Fitting a minibinder to a DUF86 domain-containing protein

A protein surface that mixes charged and greasy side chains poses a chemical problem: its partner must cover the greasy patches without stranding charges away from water. The target here, a DUF86 domain-containing protein from Cytophagales, presents such a mixture on its helices and loops, and the binder is a helical protein of 79 residues.

Target sequence: MDELLKAKLNTIETCLSWIKEQHQSGEWHENALVRKELLLNLEKACQASIDCTSQVISLKNFTPPKLAKEGFDMLENLGVVDRELSNHLKKMLAIRGLVSHDEKVKPAMIESFIINEVGCLGEFCRAIKKV

Starting binder: MSLKDELREFFRENADKDQEEMKENVEEFAEEHGFTAKQQELLFELVQNEDFLEVLADFLQDDDFLELVEEVIEDAGDD

Folding the sequences together gives this model.
Amino acid sequence: MDELLKAKLNTIETCLSWIKEQHQSGEWHENALVRKELLLNLEKACQASIDCTSQVISLKNFTPPKLAKEGFDMLENLGVVDRELSNHLKKMLAIRGLVSHDEKVKPAMIESFIINEVGCLGEFCRAIKKV
Amino acid sequence: MSLKDELREFFRENADKDQEEMKENVEEFAEEHGFTAKQQELLFELVQNEDFLEVLADFLQDDDFLELVEEVIEDAGDD
């Protein structure tokens, strides 16, 4: 497997592992610094998946598109991810946009972001490893 | 007519507008709904985000997603 792709997958998996641990512990409910770090890890994993997508497209000798949404569409068209996963990844991008523009993020919204991202990025990593 | 439904229509009508026209339409929408300055600013930032707008078009019929957008905007109004 390509070394850059391996590094990006490791970043995603490390972030997801930490996010799952914090979600289970519940410490983020009582600690604003943990909540902020949780959001930073969610963003980091999201960006790493975009980077993975661009690398896969390049390795297949195509030009990675400018928009992250188009990258996920291209992975679907290439058969790397199915339509359901492609749609969940695009929903992840929308939730990221909502959260990144709001300084007062309610815990329920953070939990929705966790559940959606952990689900789709777990499947994403498995799909990329099959390439 | 919920804010969710009006946001859906707002986003549909403004998907192909230029930035200056979107700004005017955001200001009008914000005035009609009594938005705070923070809510107006948030809505304006969302309509400038190309990744968000393109994905939003795919999810205009997803009630759960639009409820999340509505909640984000409503929460911005709590000062």

Each reported effect rests on a predicted interface, so structures and outcomes alike are computed, not measured. Every mutant is made from the incumbent, the best design so far, and compared with it. Mutations are always in the binder.

1. Q: The starting design has no reliable pose, so its Glu54 and Asp75 have no known contacts. Does predicted binding get worse or better with Glu54→Gln and Asp75→Asn? A: Better, most likely, and both mutations are kept. Gln54 hydrogen-bonds to the backbone of target Ala68 and Lys69 and packs against that lysine, while Asn75 rests on target Lys106. Neutral amides can donate hydrogen bonds and cost less to bury than acids, which may help, though the credit cannot be divided.

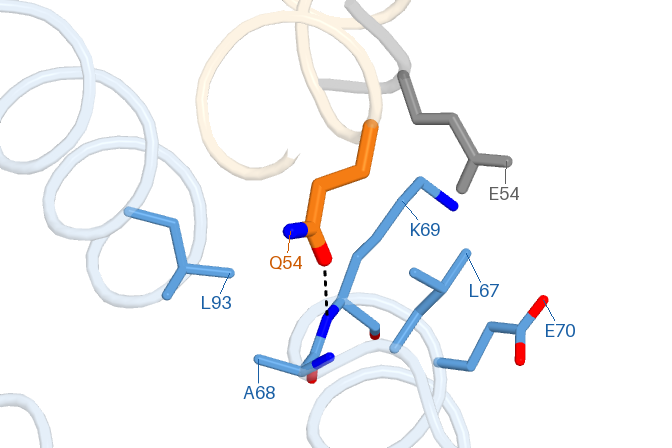
Glu54→Gln near target Ala68 and Lys69, with the old side chain gray, the new one orange and target residues blue. Throughout, dashed lines are the polar contacts of just the one model drawn; a bond that most other predictions lack is treated as absent in the text.

2. Q: Binder Phe65 packs against target Ala94, while binder Ala76 has no steady partner. Is the mutant with Phe65→Arg and Ala76→Lys predicted to bind worse? A: Yes, far worse, and the incumbent stays. No dependable pose remains. Arginine probably suits the greasy patch poorly, and both added positive charges may be unwelcome near a lysine-rich site.

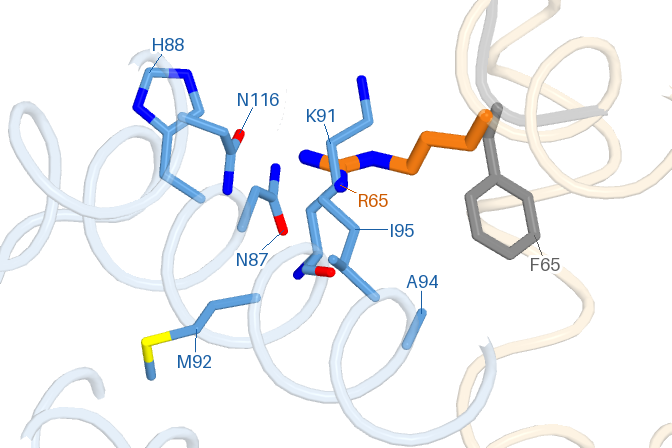
Phe65→Arg laid onto the incumbent's pose, near target Lys91, Ala94 and Ile95.

3. Q: Binder Leu42 touches target His101, binder Glu50 touches target Leu67, and binder Asp62 forms a salt bridge with target Lys91. After Leu42→Ile, Glu50→Ile and Asp62→Glu, is the binder expected to attach better? A: No, less well, so all three are dropped. The mutant cannot be placed with confidence, and no contacts are available to explain the loss.

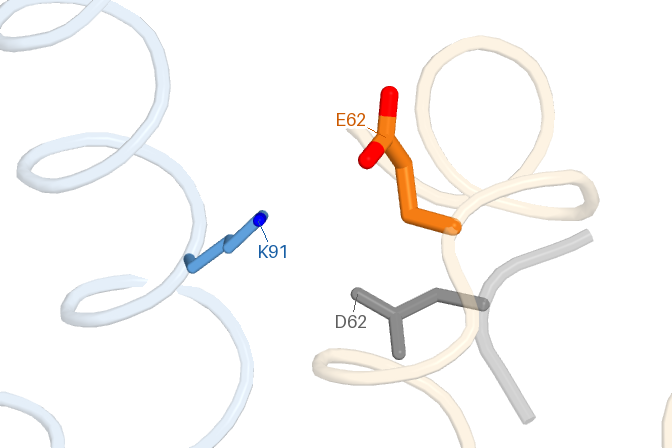
Asp62→Glu beside target Lys91.

4. Q: Binder Glu45 grazes target His101, and binder Phe59 lies against target Lys90 and Lys91. What do Glu45→Ala and Phe59→Leu do to predicted binding? A: They improve it, making a new incumbent. Ala45 packs on His101, and Leu59 keeps only Lys91. Binder Asp58 now touches target Lys90 but also nears the like-charged target Asp73, and binder Glu71 leaves target Met109. Smaller side chains may let the surfaces settle together.

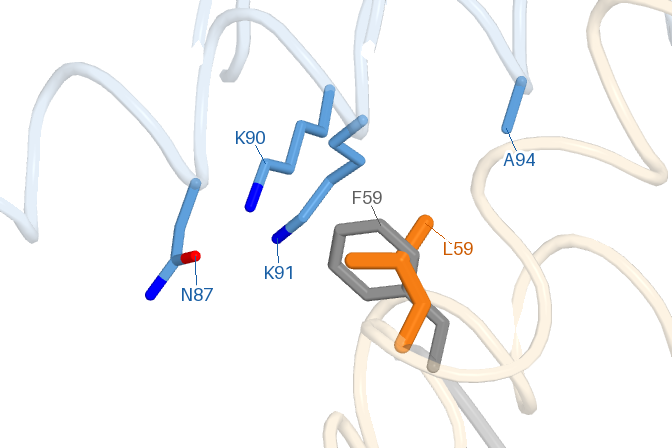
Phe59→Leu among target Asn87, Lys90, Lys91 and Ala94.

5. Q: Binder Asp51 forms a salt bridge with target Arg96, and binder Val55 sits among target Lys69, Lys90, Leu93 and Ala94. Is binding modelled as worse or better with Asp51→Glu and Val55→Ile? A: Better, most likely, and both carry forward. Glu51 gives up the bridge to pack on target Leu67, Ala68 and Lys69 and hydrogen-bond to the backbone of the latter two, while binder Gln54 loses its bond to Ala68. Ile55 keeps valine's partners. Each gains one carbon, plausibly giving the acid more reach and the hydrophobic residue a fuller fit.

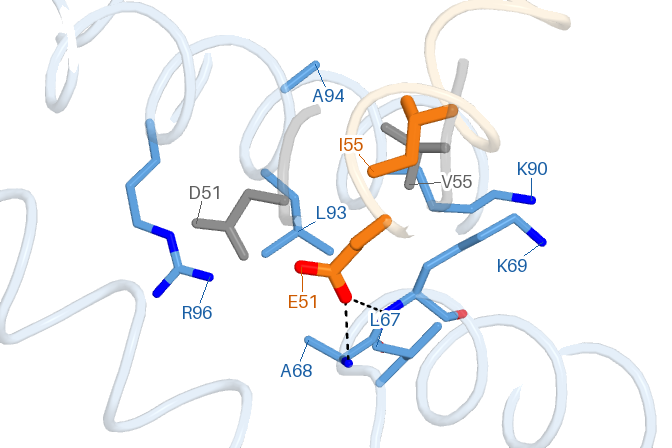
Val55→Ile and Asp51→Glu near target Ala68, Lys69, Leu93 and Arg96.

6. Q: Binder Glu51 holds the target backbone, Ile55 nestles by target Leu93 and Ala94, and Asp62 pairs with target Lys91. Should we expect worse binding from Glu51→Phe, Ile55→Ala and Asp62→Trp? A: Yes, far worse, and none is kept. The pose becomes uncertain. Phenylalanine cannot make those hydrogen bonds, alanine fills less space and tryptophan cannot form a salt bridge, so any could be responsible.

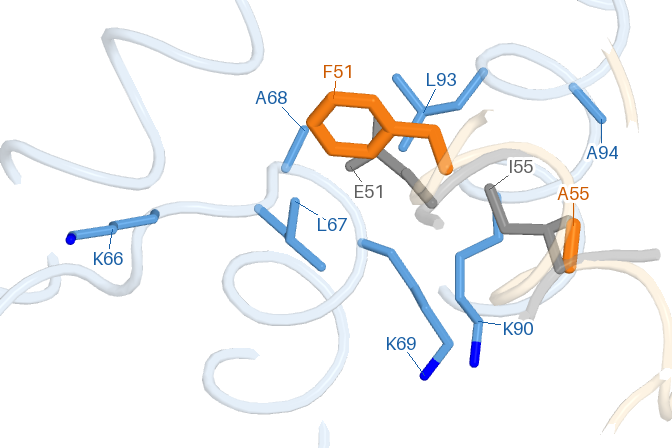
Glu51→Phe and Ile55→Ala laid onto the incumbent's pose, near target Ala68, Lys69, Leu93 and Ala94.

7. Q: Binder Asn49 brushes target His101, Gln54 lies on target Lys69, and Leu59 on target Lys91. With Asn49→Tyr, Gln54→Tyr and Leu59→Trp, is attachment predicted to be better than before? A: No, much poorer, so the incumbent stands. No convincing complex emerges. These large rings may crowd the interface or disturb the binder loops holding positions 49 and 59.

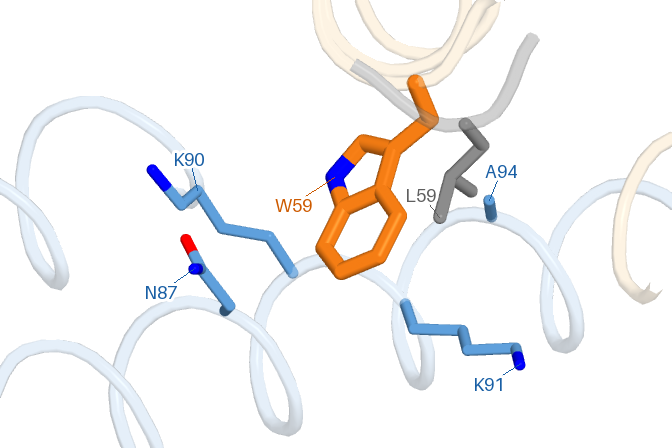
Leu59→Trp near target Asn87, Lys90, Lys91 and Ala94.

8. Q: Binder Asn49 skims target His101, binder Val69 packs on target Leu98, and binder Asn75 hydrogen-bonds to target Lys106. Briefly, what of Asn49→Arg, Val69→Thr and Asn75→Lys? A: They greatly impair predicted binding and are discarded. Without a trustworthy pose, the suspects are repulsion between Lys75 and the target lysine, and a polar hydroxyl against Leu98.

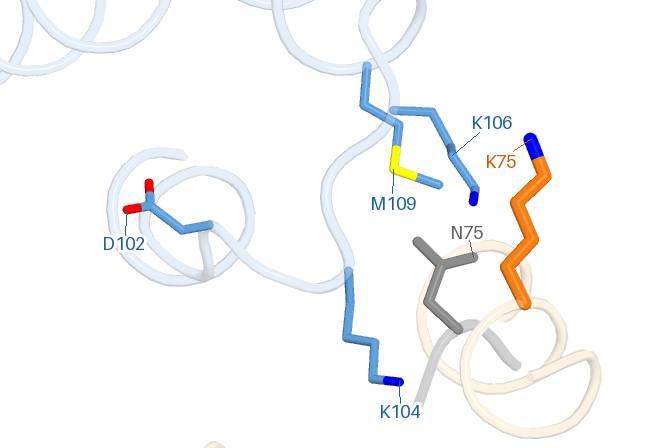
Asn75→Lys near target Asp102, Lys104, Lys106 and Met109.

9. Q: Binder Phe52 covers target Ala94 and Leu98, and binder Val72 touches target Leu98 and Asp102. Does computed binding get worse or better with Phe52→Tyr and Val72→Asn? A: Far worse, most likely, and neither survives. The binder has no settled placement. Both mutations bring polar groups to Leu98, where they probably lose water without finding a hydrogen-bond partner.

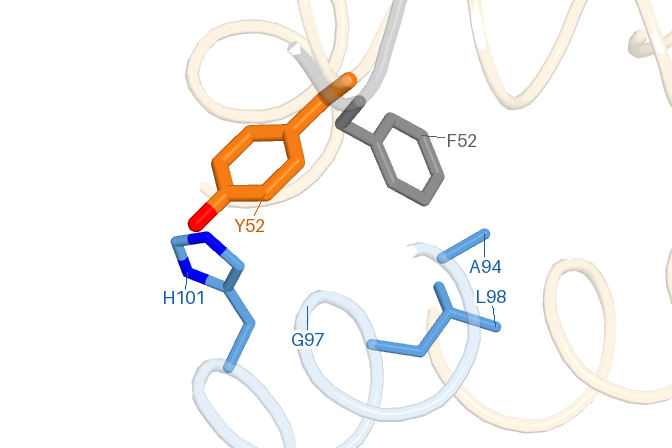
Phe52→Tyr laid onto the incumbent's pose, near target Ala94, Gly97, Leu98 and His101.

10. Q: Binder Asn49 lightly meets target His101, Glu51 bonds to the target backbone, and Phe65 spans target Ala94, Ile95 and Leu98. Will Asn49→Ile, Glu51→Leu and Phe65→Trp weaken predicted binding? A: Yes, greatly, leaving the incumbent in place. The pose is unreliable. Leucine lacks glutamate's hydrogen-bond acceptors, and tryptophan may be too big for its patch.

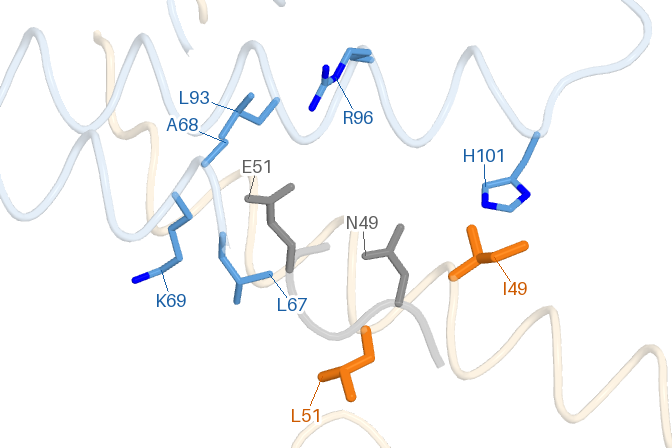
Glu51→Leu and Asn49→Ile laid onto the incumbent's pose, near target Ala68, Lys69 and His101.

11. Q: Binder Glu51 engages target Leu67, Ala68 and Lys69, while binder Leu68 packs on target Ile95, Met109 and Ser112. After Glu51→Tyr and Leu68→Asp, does the modelled binder attach better? A: No, far less well, and both are rejected. No credible pose is found. Tyrosine is a poor mimic of a carboxylate, and aspartate would put a charge on a largely greasy surface, so either could explain it.

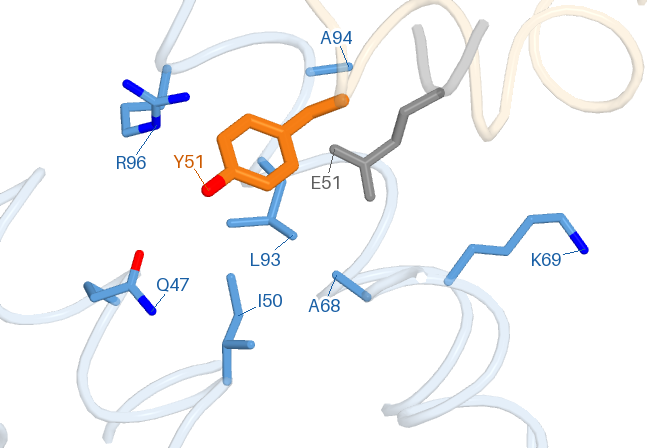
Glu51→Tyr near target Ala68, Lys69, Leu93 and Arg96.

12. Q: Binder Glu51 hydrogen-bonds to the backbone of target Ala68 and Lys69, and binder Asn75 to target Lys106. How do Glu51→Asp and Asn75→Ser affect predicted binding? A: They impair it badly, so the incumbent holds. Asp51 only grazes its neighbors, and Ser75 scarcely reaches target Asp102, Lys104 and Lys106. Both side chains appear too short to keep their hydrogen bonds; at position 51, charge alone seems insufficient to do so.

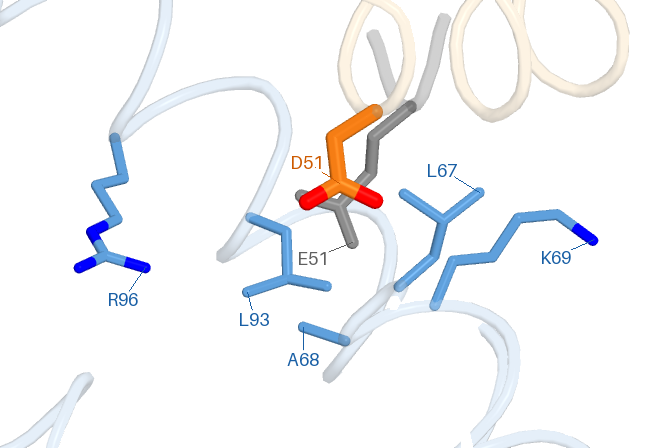
Glu51→Asp near target Leu67, Ala68, Lys69 and Arg96.

13. Q: Binder Phe52 and Phe65 both cover target Ala94 and Leu98, with Phe65 also on target Ile95, and binder Asn75 bonds to target Lys106. Is predicted binding worse or better with Phe52→Leu, Phe65→Leu and Asn75→Ala? A: Better, most likely, and this becomes the incumbent. Both leucines touch only Ala94, and Ala75 rests on Lys106 without a hydrogen bond, so that bond is dispensable here. Binder Asp58 gains a salt bridge to target Lys69, and binder Leu59 reaches target Asn87. Slimmer side chains may allow closer seating nearby.

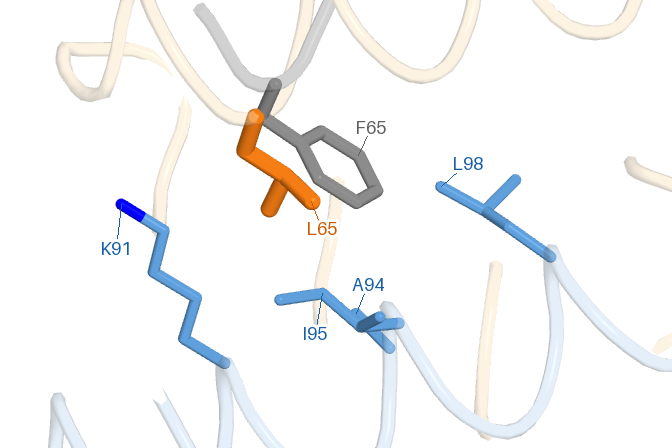
Phe65→Leu near target Lys91, Ala94, Ile95 and Leu98.

14. Q: Binder Leu46 touches target His101, Asp58 pairs with target Lys69 near target Asp73, and Ala75 rests on target Lys106. Is the mutant with Leu46→Ile, Asp58→Glu and Ala75→Asn expected to bind worse? A: No, better, and all three are adopted. Ile46 packs on target Leu98, Asn75 restores its hydrogen bond, and Glu58 bridges both Lys69 and Lys90 of the target, though still near Asp73. Binder Leu52 adds target Gly97 and Leu98. Glutamate's longer reach plausibly contributes, but it is not tested alone.

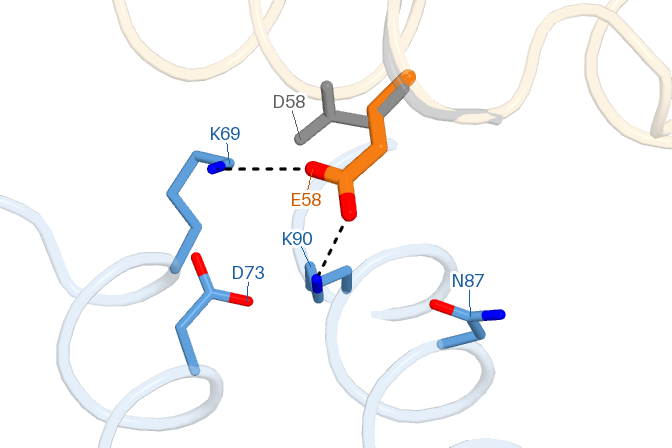
Asp58→Glu among target Lys69, Asp73, Asn87 and Lys90.

15. Q: Binder Arg12 has no steady target contact, Asp64 just brushes target Lys91, and Asp78 pairs with target Lys106. Do Arg12→Lys, Asp64→Phe and Asp78→Glu make for better predicted attachment? A: No, it is poorer, and the incumbent remains. Lys12 stays out of contact, Phe64 packs on target Lys91, Ile95, Met109, Ser112 and Phe113, and Glu78 switches to target Lys104. Yet binder Ala45 and Asn49 lose their packing and hydrogen bond, respectively, with target His101. The new ring may gain its contacts by tilting the binder away elsewhere.

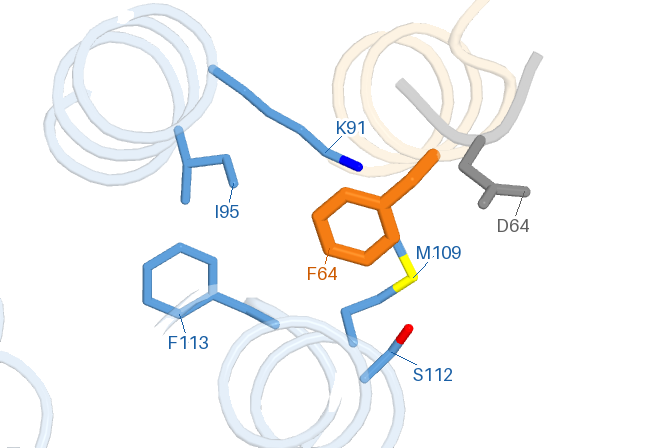
Asp64→Phe near target Lys91, Ile95, Met109, Ser112 and Phe113.

16. Q: Binder Ile55 packs among target Lys69, Lys90, Leu93 and Ala94, and binder Glu58 bridges those two lysines. In brief, what is the predicted effect of Ile55→Asp and Glu58→Asn? A: They impair binding severely and are set aside. Asp55 retains only Ala94, Asn58 hardly touches Lys69, and binder Glu51 loses its bond to target Ala68. Moving the acid probably fails because position 55 needs to pack against the lysines' carbon stems, while position 58 meets their charged tips.

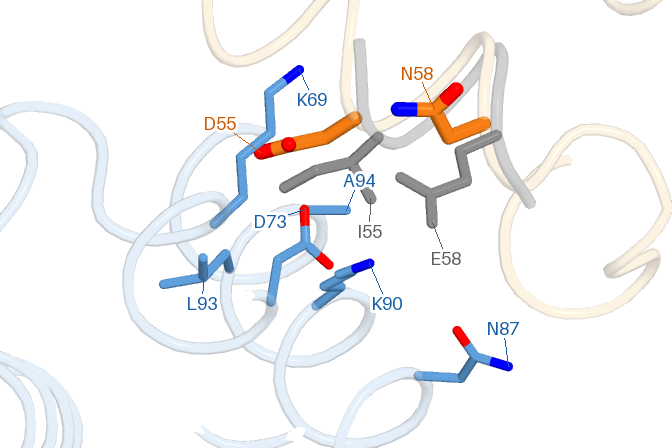
Ile55→Asp and Glu58→Asn near target Lys69, Lys90, Leu93 and Ala94.

17. Q: Binder Leu42 packs on target His101, and binder Val69 on target Leu98. Does modelled binding get worse or better with Leu42→Val and Val69→Phe? A: Much worse, most likely, so neither is kept. Phe69 still meets Leu98, but Val42 nearly loses His101. Binder Ala45 and Asn49 also let go of that histidine, although binder Ile46 gains it. A shorter side chain and a bulkier one may together unseat this edge.

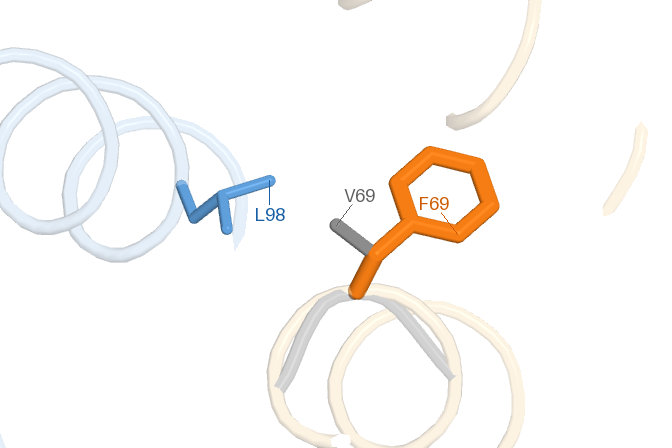
Val69→Phe beside target Leu98.

18. Q: Binder Leu66 has no steady target partner, and binder Asp78 forms a salt bridge with target Lys106. Are Leu66→Phe and Asp78→Glu predicted to make binding worse? A: No, it is about equal, and the incumbent stays. Phe66 finds no partner either, and Glu78 keeps the bridge, though binder Ile46 slips off target Leu98. Either acid seems able to serve at position 78.

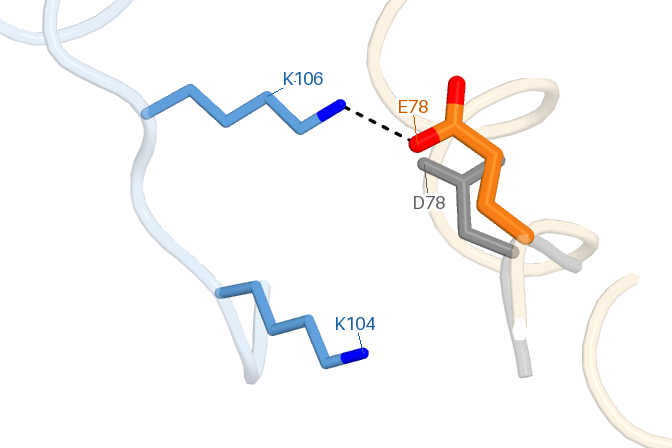
Asp78→Glu near target Lys104 and Lys106.

19. Q: Binder Leu65 rests on target Ala94, and binder Asp78 pairs with target Lys106. After Leu65→Ile and Asp78→Val, is the binder expected to attach better? A: No, less well, and both are dropped. Ile65 shifts to target Lys91, and Val78 has only a backbone hydrogen bond to target Lys104. The lost salt bridge and isoleucine's different branching may each contribute.

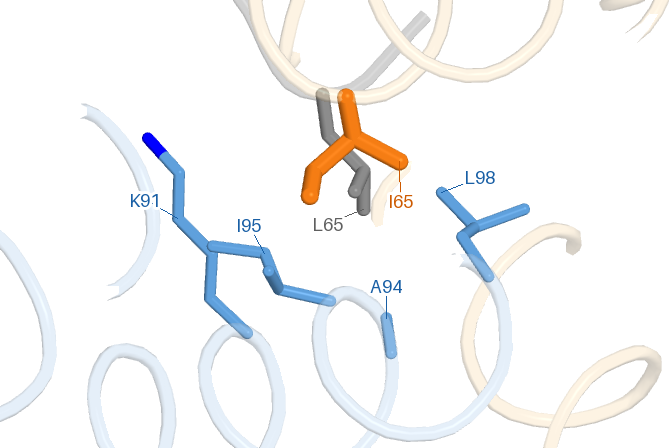
Leu65→Ile near target Lys91, Ala94, Ile95 and Leu98.

The best design overall is mutant 14, which has a confidently modelled interface and is predicted to bind far better than the start.

Final binder: MSLKDELREFFRENADKDQEEMKENVEEFAEEHGFTAKQQELLFAIVQNEELLQILAELLQDDDLLELVEEVIENAGDD

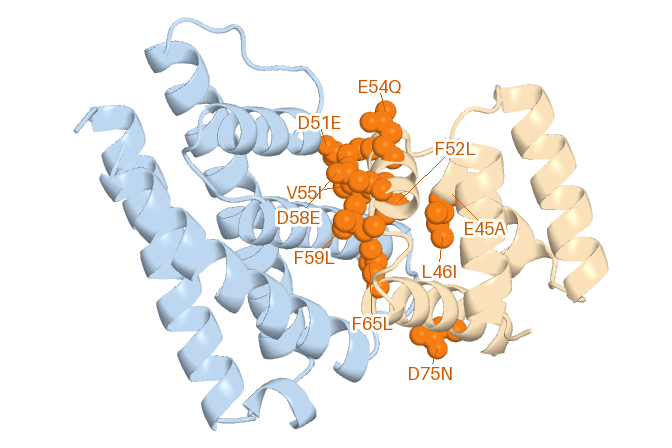
The final complex, with the target pale blue, the binder pale orange and side chains that differ from the start as orange spheres.

What does this target want? The predictions favor medium-sized aliphatic side chains over its greasy center: binder Ile46, Leu52, Ile55, Leu65 and Val69 around target Leu93, Ala94 and Leu98, with binder Leu68 on target Ile95 and Met109 and binder Leu59 on the stems of target Lys90 and Lys91. Binder Leu42, Ala45 and Asn49 hold target His101.

Around that center, they favor acids and amides with enough reach. Binder Glu51 bonds to the backbone of target Ala68 and Lys69, with binder Gln54 packing alongside, and binder Glu58 bridges target Lys69 and Lys90. Binder Asp62 pairs with target Lys91, binder Asn75 and Asp78 meet target Lys106, and binder Asp79 pairs with target Lys104. Binder Lys38 supplies a positive charge opposite target Glu103.

The predictions disfavor polar or charged groups on the greasy center, positive charges facing the lysines, shortening or replacing binder Glu51, and added aromatic bulk at the interface. Because every mutant combines mutations, these preferences are inferences from the pattern, not isolated effects of single residues.